# Mutating a nanobody against a MazG domain

A lone tryptophan stands out among the acidic and greasy side chains of this largely helical site. The target is a MazG nucleotide pyrophosphohydrolase domain-containing protein from Erysipelothrix urinaevulpis, and the binder is a nanobody. All structures and changes in binding here are computed, not measured.

Target: MMNNTIEIIQSMREKFGWDQTDSIPFLIDALHEEVLELKESLNEFDQAFQDELADVLMYAISIAIDKGYDIEKIIYEKAKKVEKREY

Starting nanobody: QVQLVESGGGLVQAGDSLRLSCAASGRTLILVLLAWFRQAPGKEREFVAAINWRTGTTYYADSVRGRFTISKDNAKNTVNLRMNSLKSEDTAIYYCAAMKRFSDFDPDNEENYRYWGQGTQVTVSS

This is the structural model for those sequences.
Amino acid sequence: MMNNTIEIIQSMREKFGWDQTDSIPFLIDALHEEVLELKESLNEFDQAFQDELADVLMYAISIAIDKGYDIEKIIYEKAKKVEKREY
Amino acid sequence: QVQLVESGGGLVQAGDSLRLSCAASGRTLILVLLAWFRQAPGKEREFVAAINWRTGTTYYADSVRGRFTISKDNAKNTVNLRMNSLKSEDTAIYYCAAMKRFSDFDPDNEENYRYWGQGTQVTVSS
Repeated sequence: MMNNTIEIIQSMREKFGWDQTDSIPFLIDALHEEVLELKESLNEFDQAFQDELADVLMYAISIAIDKGYDIEKIIYEKAKKVEKREY
Repeated sequence: QVQLVESGGGLVQAGDSLRLSCAASGRTLILVLLAWFRQAPGKEREFVAAINWRTGTTYYADSVRGRFTISKDNAKNTVNLRMNSLKSEDTAIYYCAAMKRFSDFDPDNEENYRYWGQGTQVTVSS
């Protein structure tokens, strides 16, 4: 499931050349703007909220793709640390 | 939120030139296209021109190709429409509109533009 999502996002980015033009700093700044759009969409139709959430996820996943991270692995390892409550 | 503010409209004579400006503010990093649309009295709103916010690629309606030039100024977050050889048929309210990056890339479809300005009147007397 995550591999299919990654493939969909990267295929879309390659179609428009965004995989070549977008820097990590740009993606982070755009992600920040989209999070604010998502917050405001709470006052809009549910479809608007879904669209903004998808945009947020696409920016965040794009960052992980460009860093070469294994998304499932980094989430799993972080979640396991939080579950242990050793802090 | 993106705010779009048009300026530069007015009354001119046929054959004159006019320059419109659209100032974009707010969350502009998530935009892909800025465009001009226009609506003449009693007509549907129609596409005029668009520019890719990042690459500078331009798009024009056939009715204005060769007469109008769209350009951007990244330092000012503005888009300009230079209108040459104006005709009475160019009389309309001109609207600035902006499209988000993850939209359909059909620049002439107004349904793809999420943010709209309030418009500026251009009147071309014969």

Numbering is sequential along each chain, with no antibody scheme. Mutations are always in the nanobody, whose binding loops are CDR1, CDR2 and CDR3. Each variant is made from and compared with the working design, the best so far, and replaces it only if predicted to be better.

## T28→M

Q: Would T28→M make a stronger or a weaker candidate?

A: Stronger, the prediction says, so it joins the working design. Either side chain at this CDR1 position only grazes the target's E33. Neighbouring L29 gains packing against the target's A30, so the benefit may be indirect.

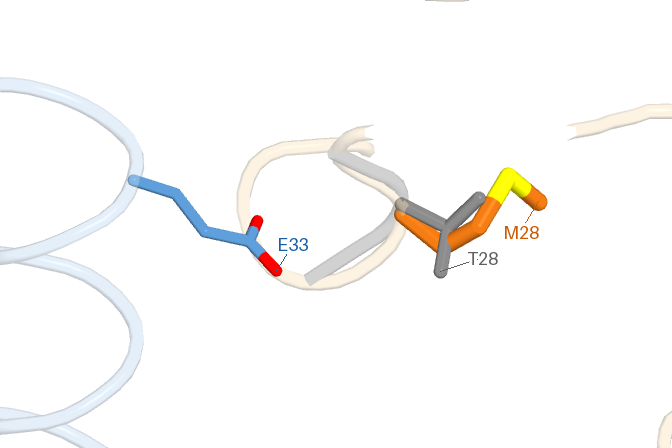
T28→M beside E33, with the old side chain gray, the new one orange and target residues blue. Dashes in these pictures mark polar contacts in a single prediction; the text goes by what most predictions agree on, which may be fewer bonds.

## R27→K

Q: If R27→K were made, would binding suffer?

A: Yes, it is expected to. In CDR1, both residues lie against the target's E33, L36 and E37 and form salt bridges to E37 and E40. The contacts leave the loss unexplained, though arginine's broader charged group may suit these acids better.

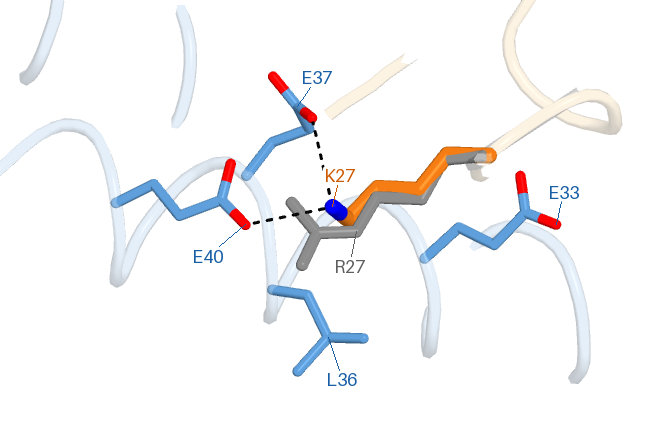
R27→K with the target's E33, L36, E37 and E40.

## R54→S

Q: Is binding preserved, improved or reduced following R54→S?

A: Roughly preserved, as modelled. In the working design this CDR2 arginine only skims the target's F26, and serine makes no lasting contact, so little seems at stake. R54 stays.

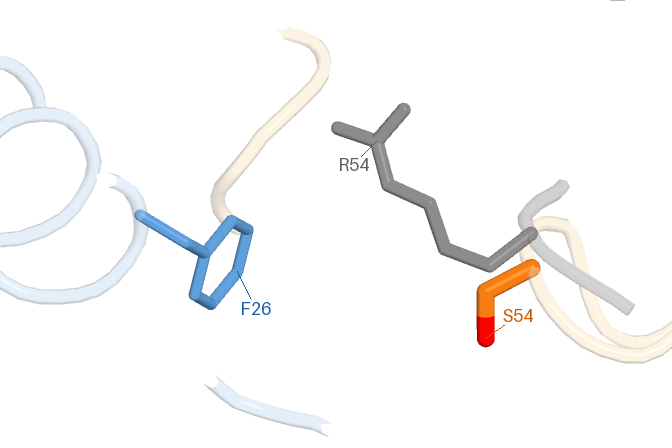
R54→S near the target's F26.

## K100→H

Q: What is your best estimate for K100→H?

A: It greatly weakens binding, by this estimate. The CDR3 lysine forms salt bridges with the target's E34, E52 and D55, whereas histidine packs and hydrogen-bonds with E34 and D55 only. Shorter and mostly neutral, it probably cannot offset the clustered negative charge.

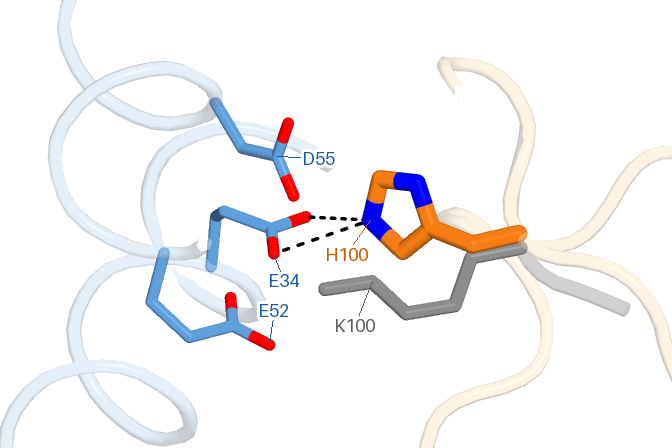
K100→H with the target's E34, E52 and D55.

## L29→F/F105→L

Q: Would L29→F/F105→L be a stronger or a weaker binder?

A: Far weaker, the model suggests. L29 in CDR1 rests on the target's F26, D29, A30 and E33, and F105 in CDR3 on its F16. The variant cannot be placed reliably, so its contacts are unknown and neither mutation can be singled out.

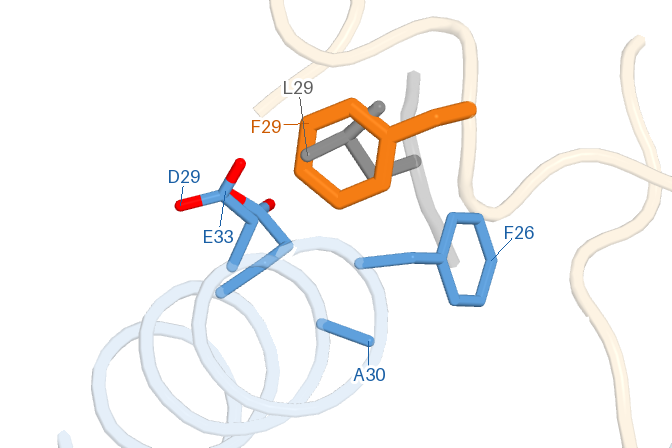
L29→F with the target's F26, D29, A30 and E33.

## M28→R

Q: Would binding suffer with M28→R?

A: Yes, in the prediction. A positive charge near the target's E33 might look attractive, but arginine, like methionine, hardly reaches it and forms no salt bridge. The contacts do not account for the drop.

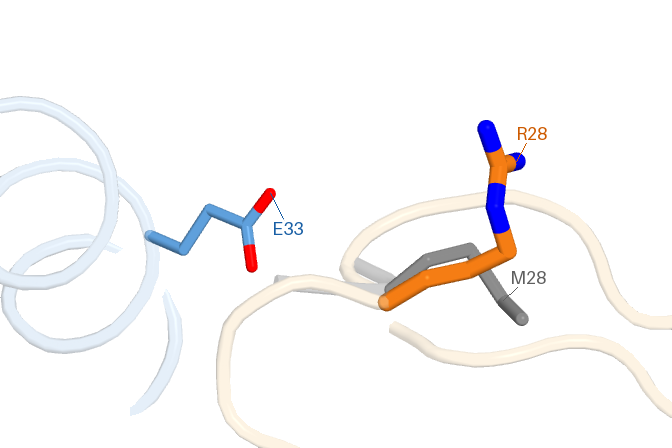
M28→R beside the target's E33.

## L29→A/R101→K

Q: Does L29→A/R101→K preserve, improve or reduce binding?

A: Predicted binding is sharply reduced. Alanine keeps the backbone hydrogen bond to the target's E33 but stops packing against that residue. In CDR3, lysine retains arginine's contact with the target's W18 and salt bridge to D22, trading F26 for Y59. Leucine's lost bulk is a plausible cause, though untested alone.

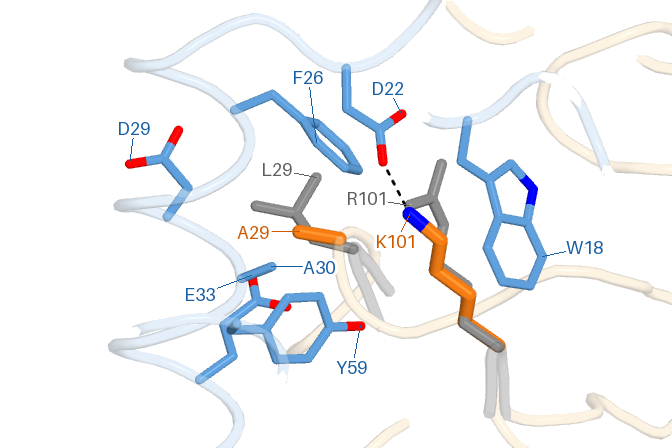
L29→A/R101→K with target residues including W18, D22, F26 and E33.

## R114→L

Q: How would you estimate the effect of R114→L?

A: It about preserves binding, by this estimate. Leucine gives up this CDR3 arginine's salt bridges to the target's E44 and E52 and just brushes E52. Those bridges apparently add little, perhaps because water competes for them. R114 stays.

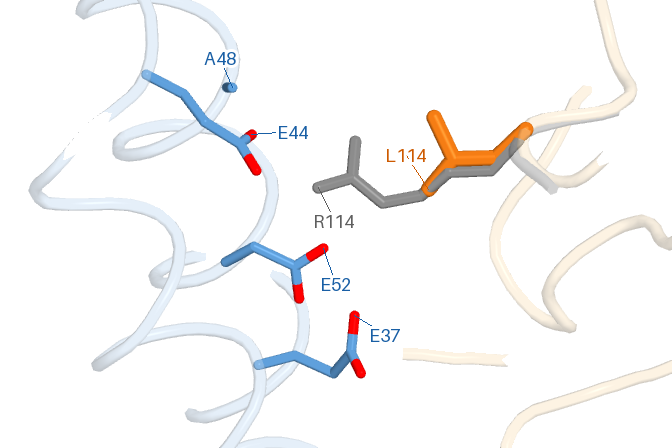
R114→L with the target's E37, E44, A48 and E52.

## V32→L/R101→P

Q: Is V32→L/R101→P a stronger or a weaker candidate?

A: Much weaker, as computed. Leucine in CDR1 packs against the target's W18, which valine scarcely meets. Proline also touches W18 but loses the D22 salt bridge and F26, while the binder's L29 leaves the target's F26 and A30. Lost charge and a stiffened loop may both contribute.

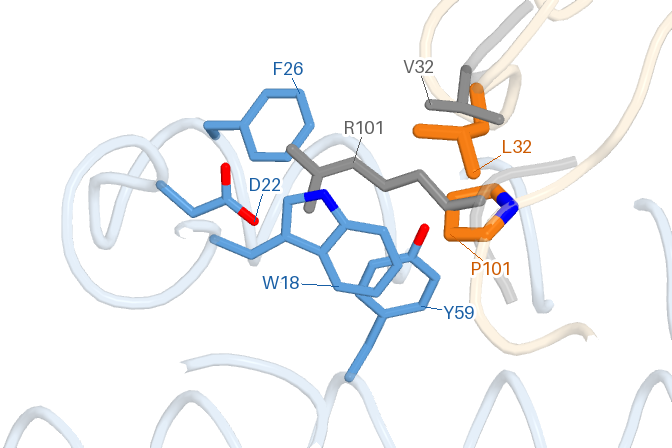
V32→L/R101→P with the target's W18, D22, F26 and Y59.

## L29→F/F105→I

Q: If L29→F/F105→I were made, would binding suffer?

A: Yes, severely, by prediction. No dependable pose emerges to show what becomes of the packing on the target's F26 and F16. Both variants with phenylalanine at 29 behave this way, hinting that the ring fits poorly, but both also alter 105.

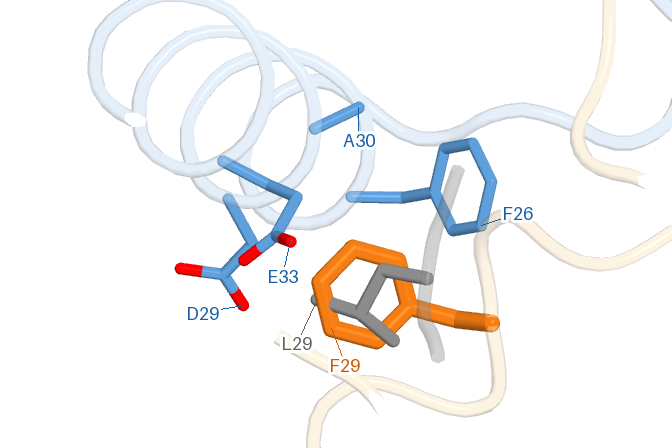
L29→F against the target's F26, D29, A30 and E33.

## R27→L/L29→H

Q: Is binding preserved, improved or reduced after R27→L/L29→H?

A: Greatly reduced, in the model. Leucine cannot form arginine's salt bridges to the target's E37 and E40, and histidine keeps only F26. The pose shifts, and the binder's I30 loses its backbone hydrogen bond to E33 and its packing on E34 and E37. New polar contacts from the binder's Q1 and K100 apparently cannot compensate.

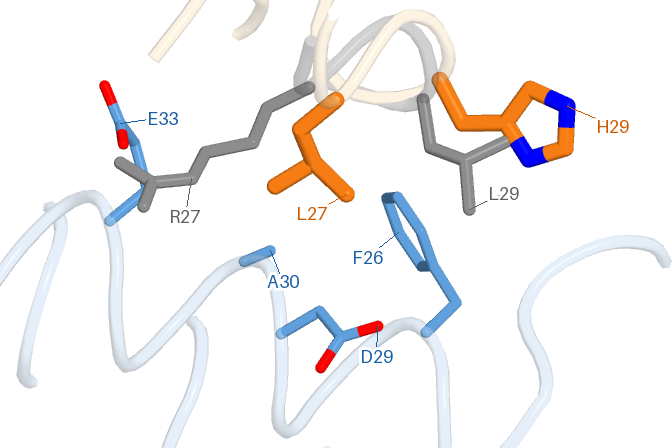
R27→L/L29→H with the target's F26, D29, A30 and E33, the old binder laid onto the new pose.

## F102→L/Y115→E

Q: What would you estimate F102→L/Y115→E does to binding?

A: Weakens it, by this estimate. In CDR3, leucine keeps phenylalanine's contacts with the target's M12, D55, M58 and Y59 but loses W18. Glutamate replaces tyrosine's hydrogen bond to the target's E37 with a nearby like charge. Either change could be responsible.

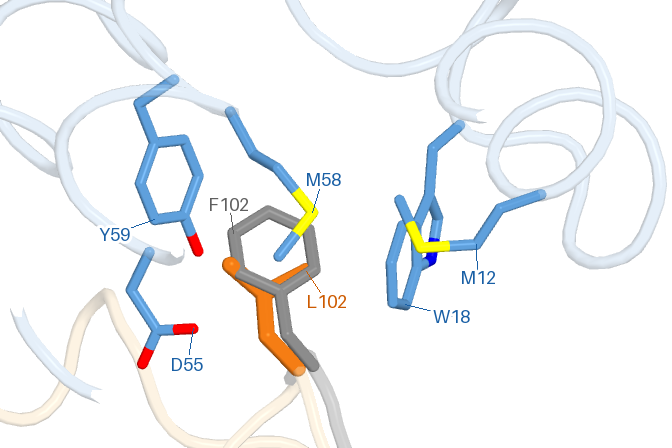
F102→L with the target's M12, W18, D55, M58 and Y59.

## R27→L/R101→I/F105→M

Q: Would R27→L/R101→I/F105→M bind more strongly or more weakly?

A: Far more weakly, the prediction says, and its pose is too uncertain to read. The mutations remove the charges that pair with the target's E37, E40 and D22, and the ring that rests on F16. Their separate costs are unknown.

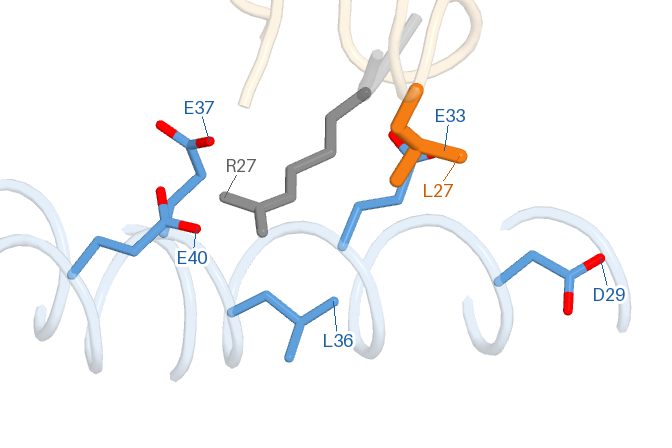
R27→L with the target's D29, E33, L36, E37 and E40, the variant laid onto the earlier pose.

## F102→W/F105→L

Q: Would binding suffer under F102→W/F105→L?

A: No, it is predicted to improve, and both mutations are carried forward. Tryptophan keeps all of phenylalanine's partners and also reaches the target's I9 and R13. Leucine holds on to F16 and adds W18. Fuller packing of this largely nonpolar pocket is a likely reason, though the credit cannot be divided. Leucine at 105 is tolerable here, casting more suspicion on L29→F earlier.

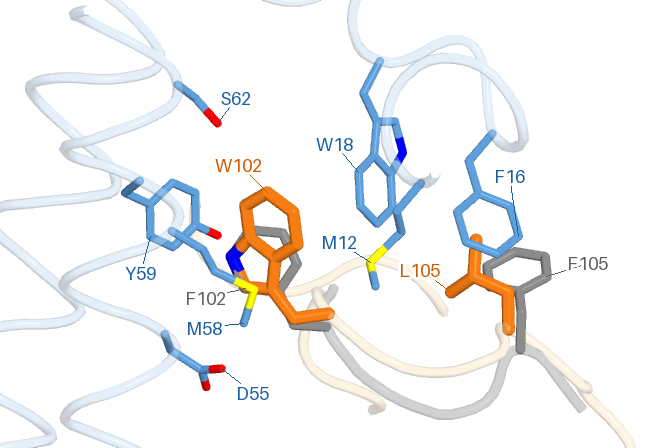
F102→W/F105→L with target residues including M12, F16, W18, M58 and Y59.

## L29→R/I30→F/L105→M

Q: Does binding hold, rise or fall following L29→R/I30→F/L105→M?

A: It falls steeply, as modelled. Arginine gains a salt bridge to the target's D29, but this position's backbone hydrogen bond to E33 disappears, as does that of position 30. Phenylalanine moves away from E34 and E37, the binder's R27 loses E37, and methionine keeps F16 but not W18. CDR1 seems to be pushed out of place.

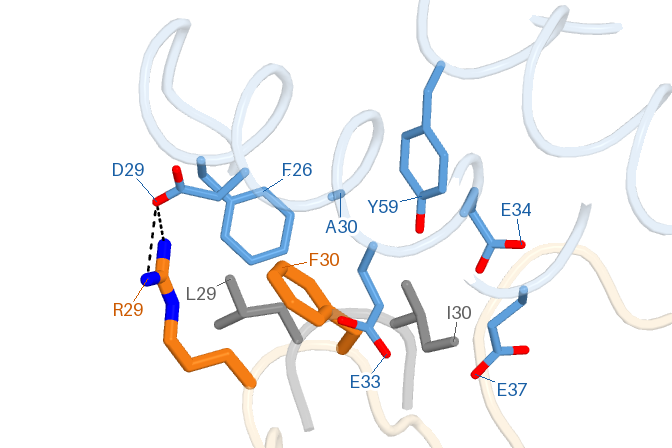
L29→R/I30→F with target residues including F26, D29, E33 and E37.

## T55→L/R101→K/S103→I

Q: What is your best estimate for T55→L/R101→K/S103→I?

A: It strengthens binding, by this estimate, and all three join the working design. In CDR2, leucine reaches the target's T21, where threonine had no stable partner. Lysine loses F26 but keeps W18, Y59 and the D22 salt bridge. In CDR3, serine only grazes F16, and isoleucine lightly touches M12 and W18 as well. Added nonpolar contact may help, but no mutation is isolated. Lysine's presence here suggests that L29→A drove the earlier loss.

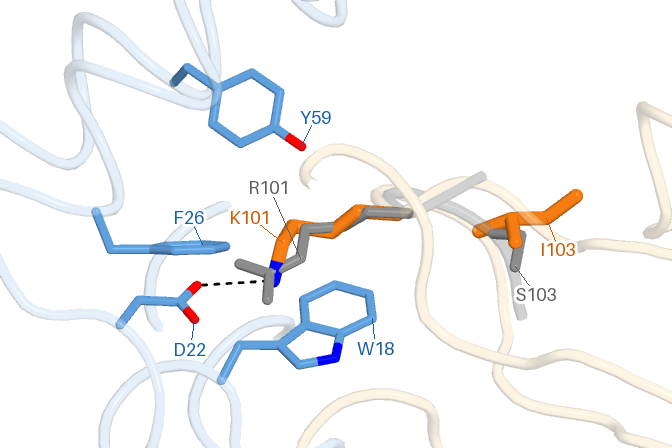
R101→K/S103→I with the target's W18, D22, F26 and Y59.

## R27→K

Q: On this working design, is R27→K stronger or weaker?

A: Weaker again, by prediction. Lysine matches arginine's contacts, including the salt bridges to the target's E37 and E40, and the binder's D104 even gains one to K15. The repeat suggests that charge alone is not enough at 27.

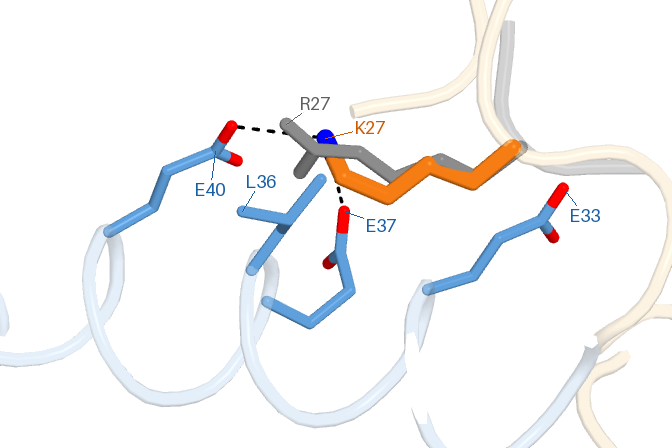
R27→K beside the target's E33, L36, E37 and E40.

## D104→F

Q: If D104→F were made, would binding suffer?

A: Yes, it is expected to. This CDR3 aspartate lies against the target's F16, whereas phenylalanine only skims K15, and the binder's L55 loses T21. The larger side chain may disturb the loop's fit.

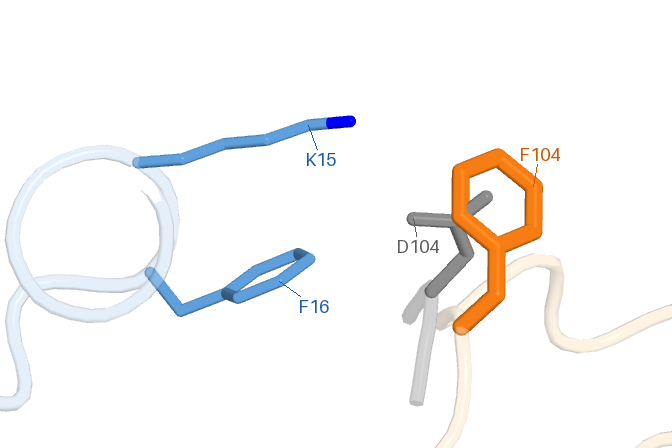
D104→F with the target's K15 and F16.

## What this target wants

The best design carries T28→M/T55→L/R101→K/F102→W/S103→I/F105→L. Its interface is modelled with confidence, and it is predicted to bind far better than the start.

Final nanobody: QVQLVESGGGLVQAGDSLRLSCAASGRMLILVLLAWFRQAPGKEREFVAAINWRLGTTYYADSVRGRFTISKDNAKNTVNLRMNSLKSEDTAIYYCAAMKKWIDLDPDNEENYRYWGQGTQVTVSS

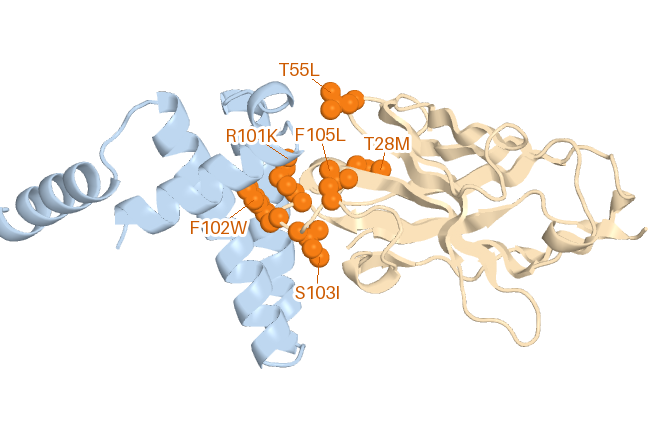
The final complex, target pale blue and binder pale orange, with side chains that differ from the start as orange spheres.

The predictions favor positive charges facing the target's acids: arginine at binder position 27 for E37 and E40, lysine at 100 for E34, E52 and D55, and lysine or arginine at 101 for D22. In CDR1 they favor methionine at 28, with L29 and I30 holding their backbone hydrogen bonds to the target's E33.

Around the target's M12, F16, W18, M58 and Y59, they favor tryptophan at 102 together with leucine at 105. Leucine at 55 and isoleucine at 103 do well as part of a group, while the arginines at 54 and 114 appear replaceable.

The predictions discourage swapping R27 or K100, and placing arginine at 28 or phenylalanine at 104. They also warn against replacing L29, proline at 101 and an acid at 115, although these are seen only alongside other mutations.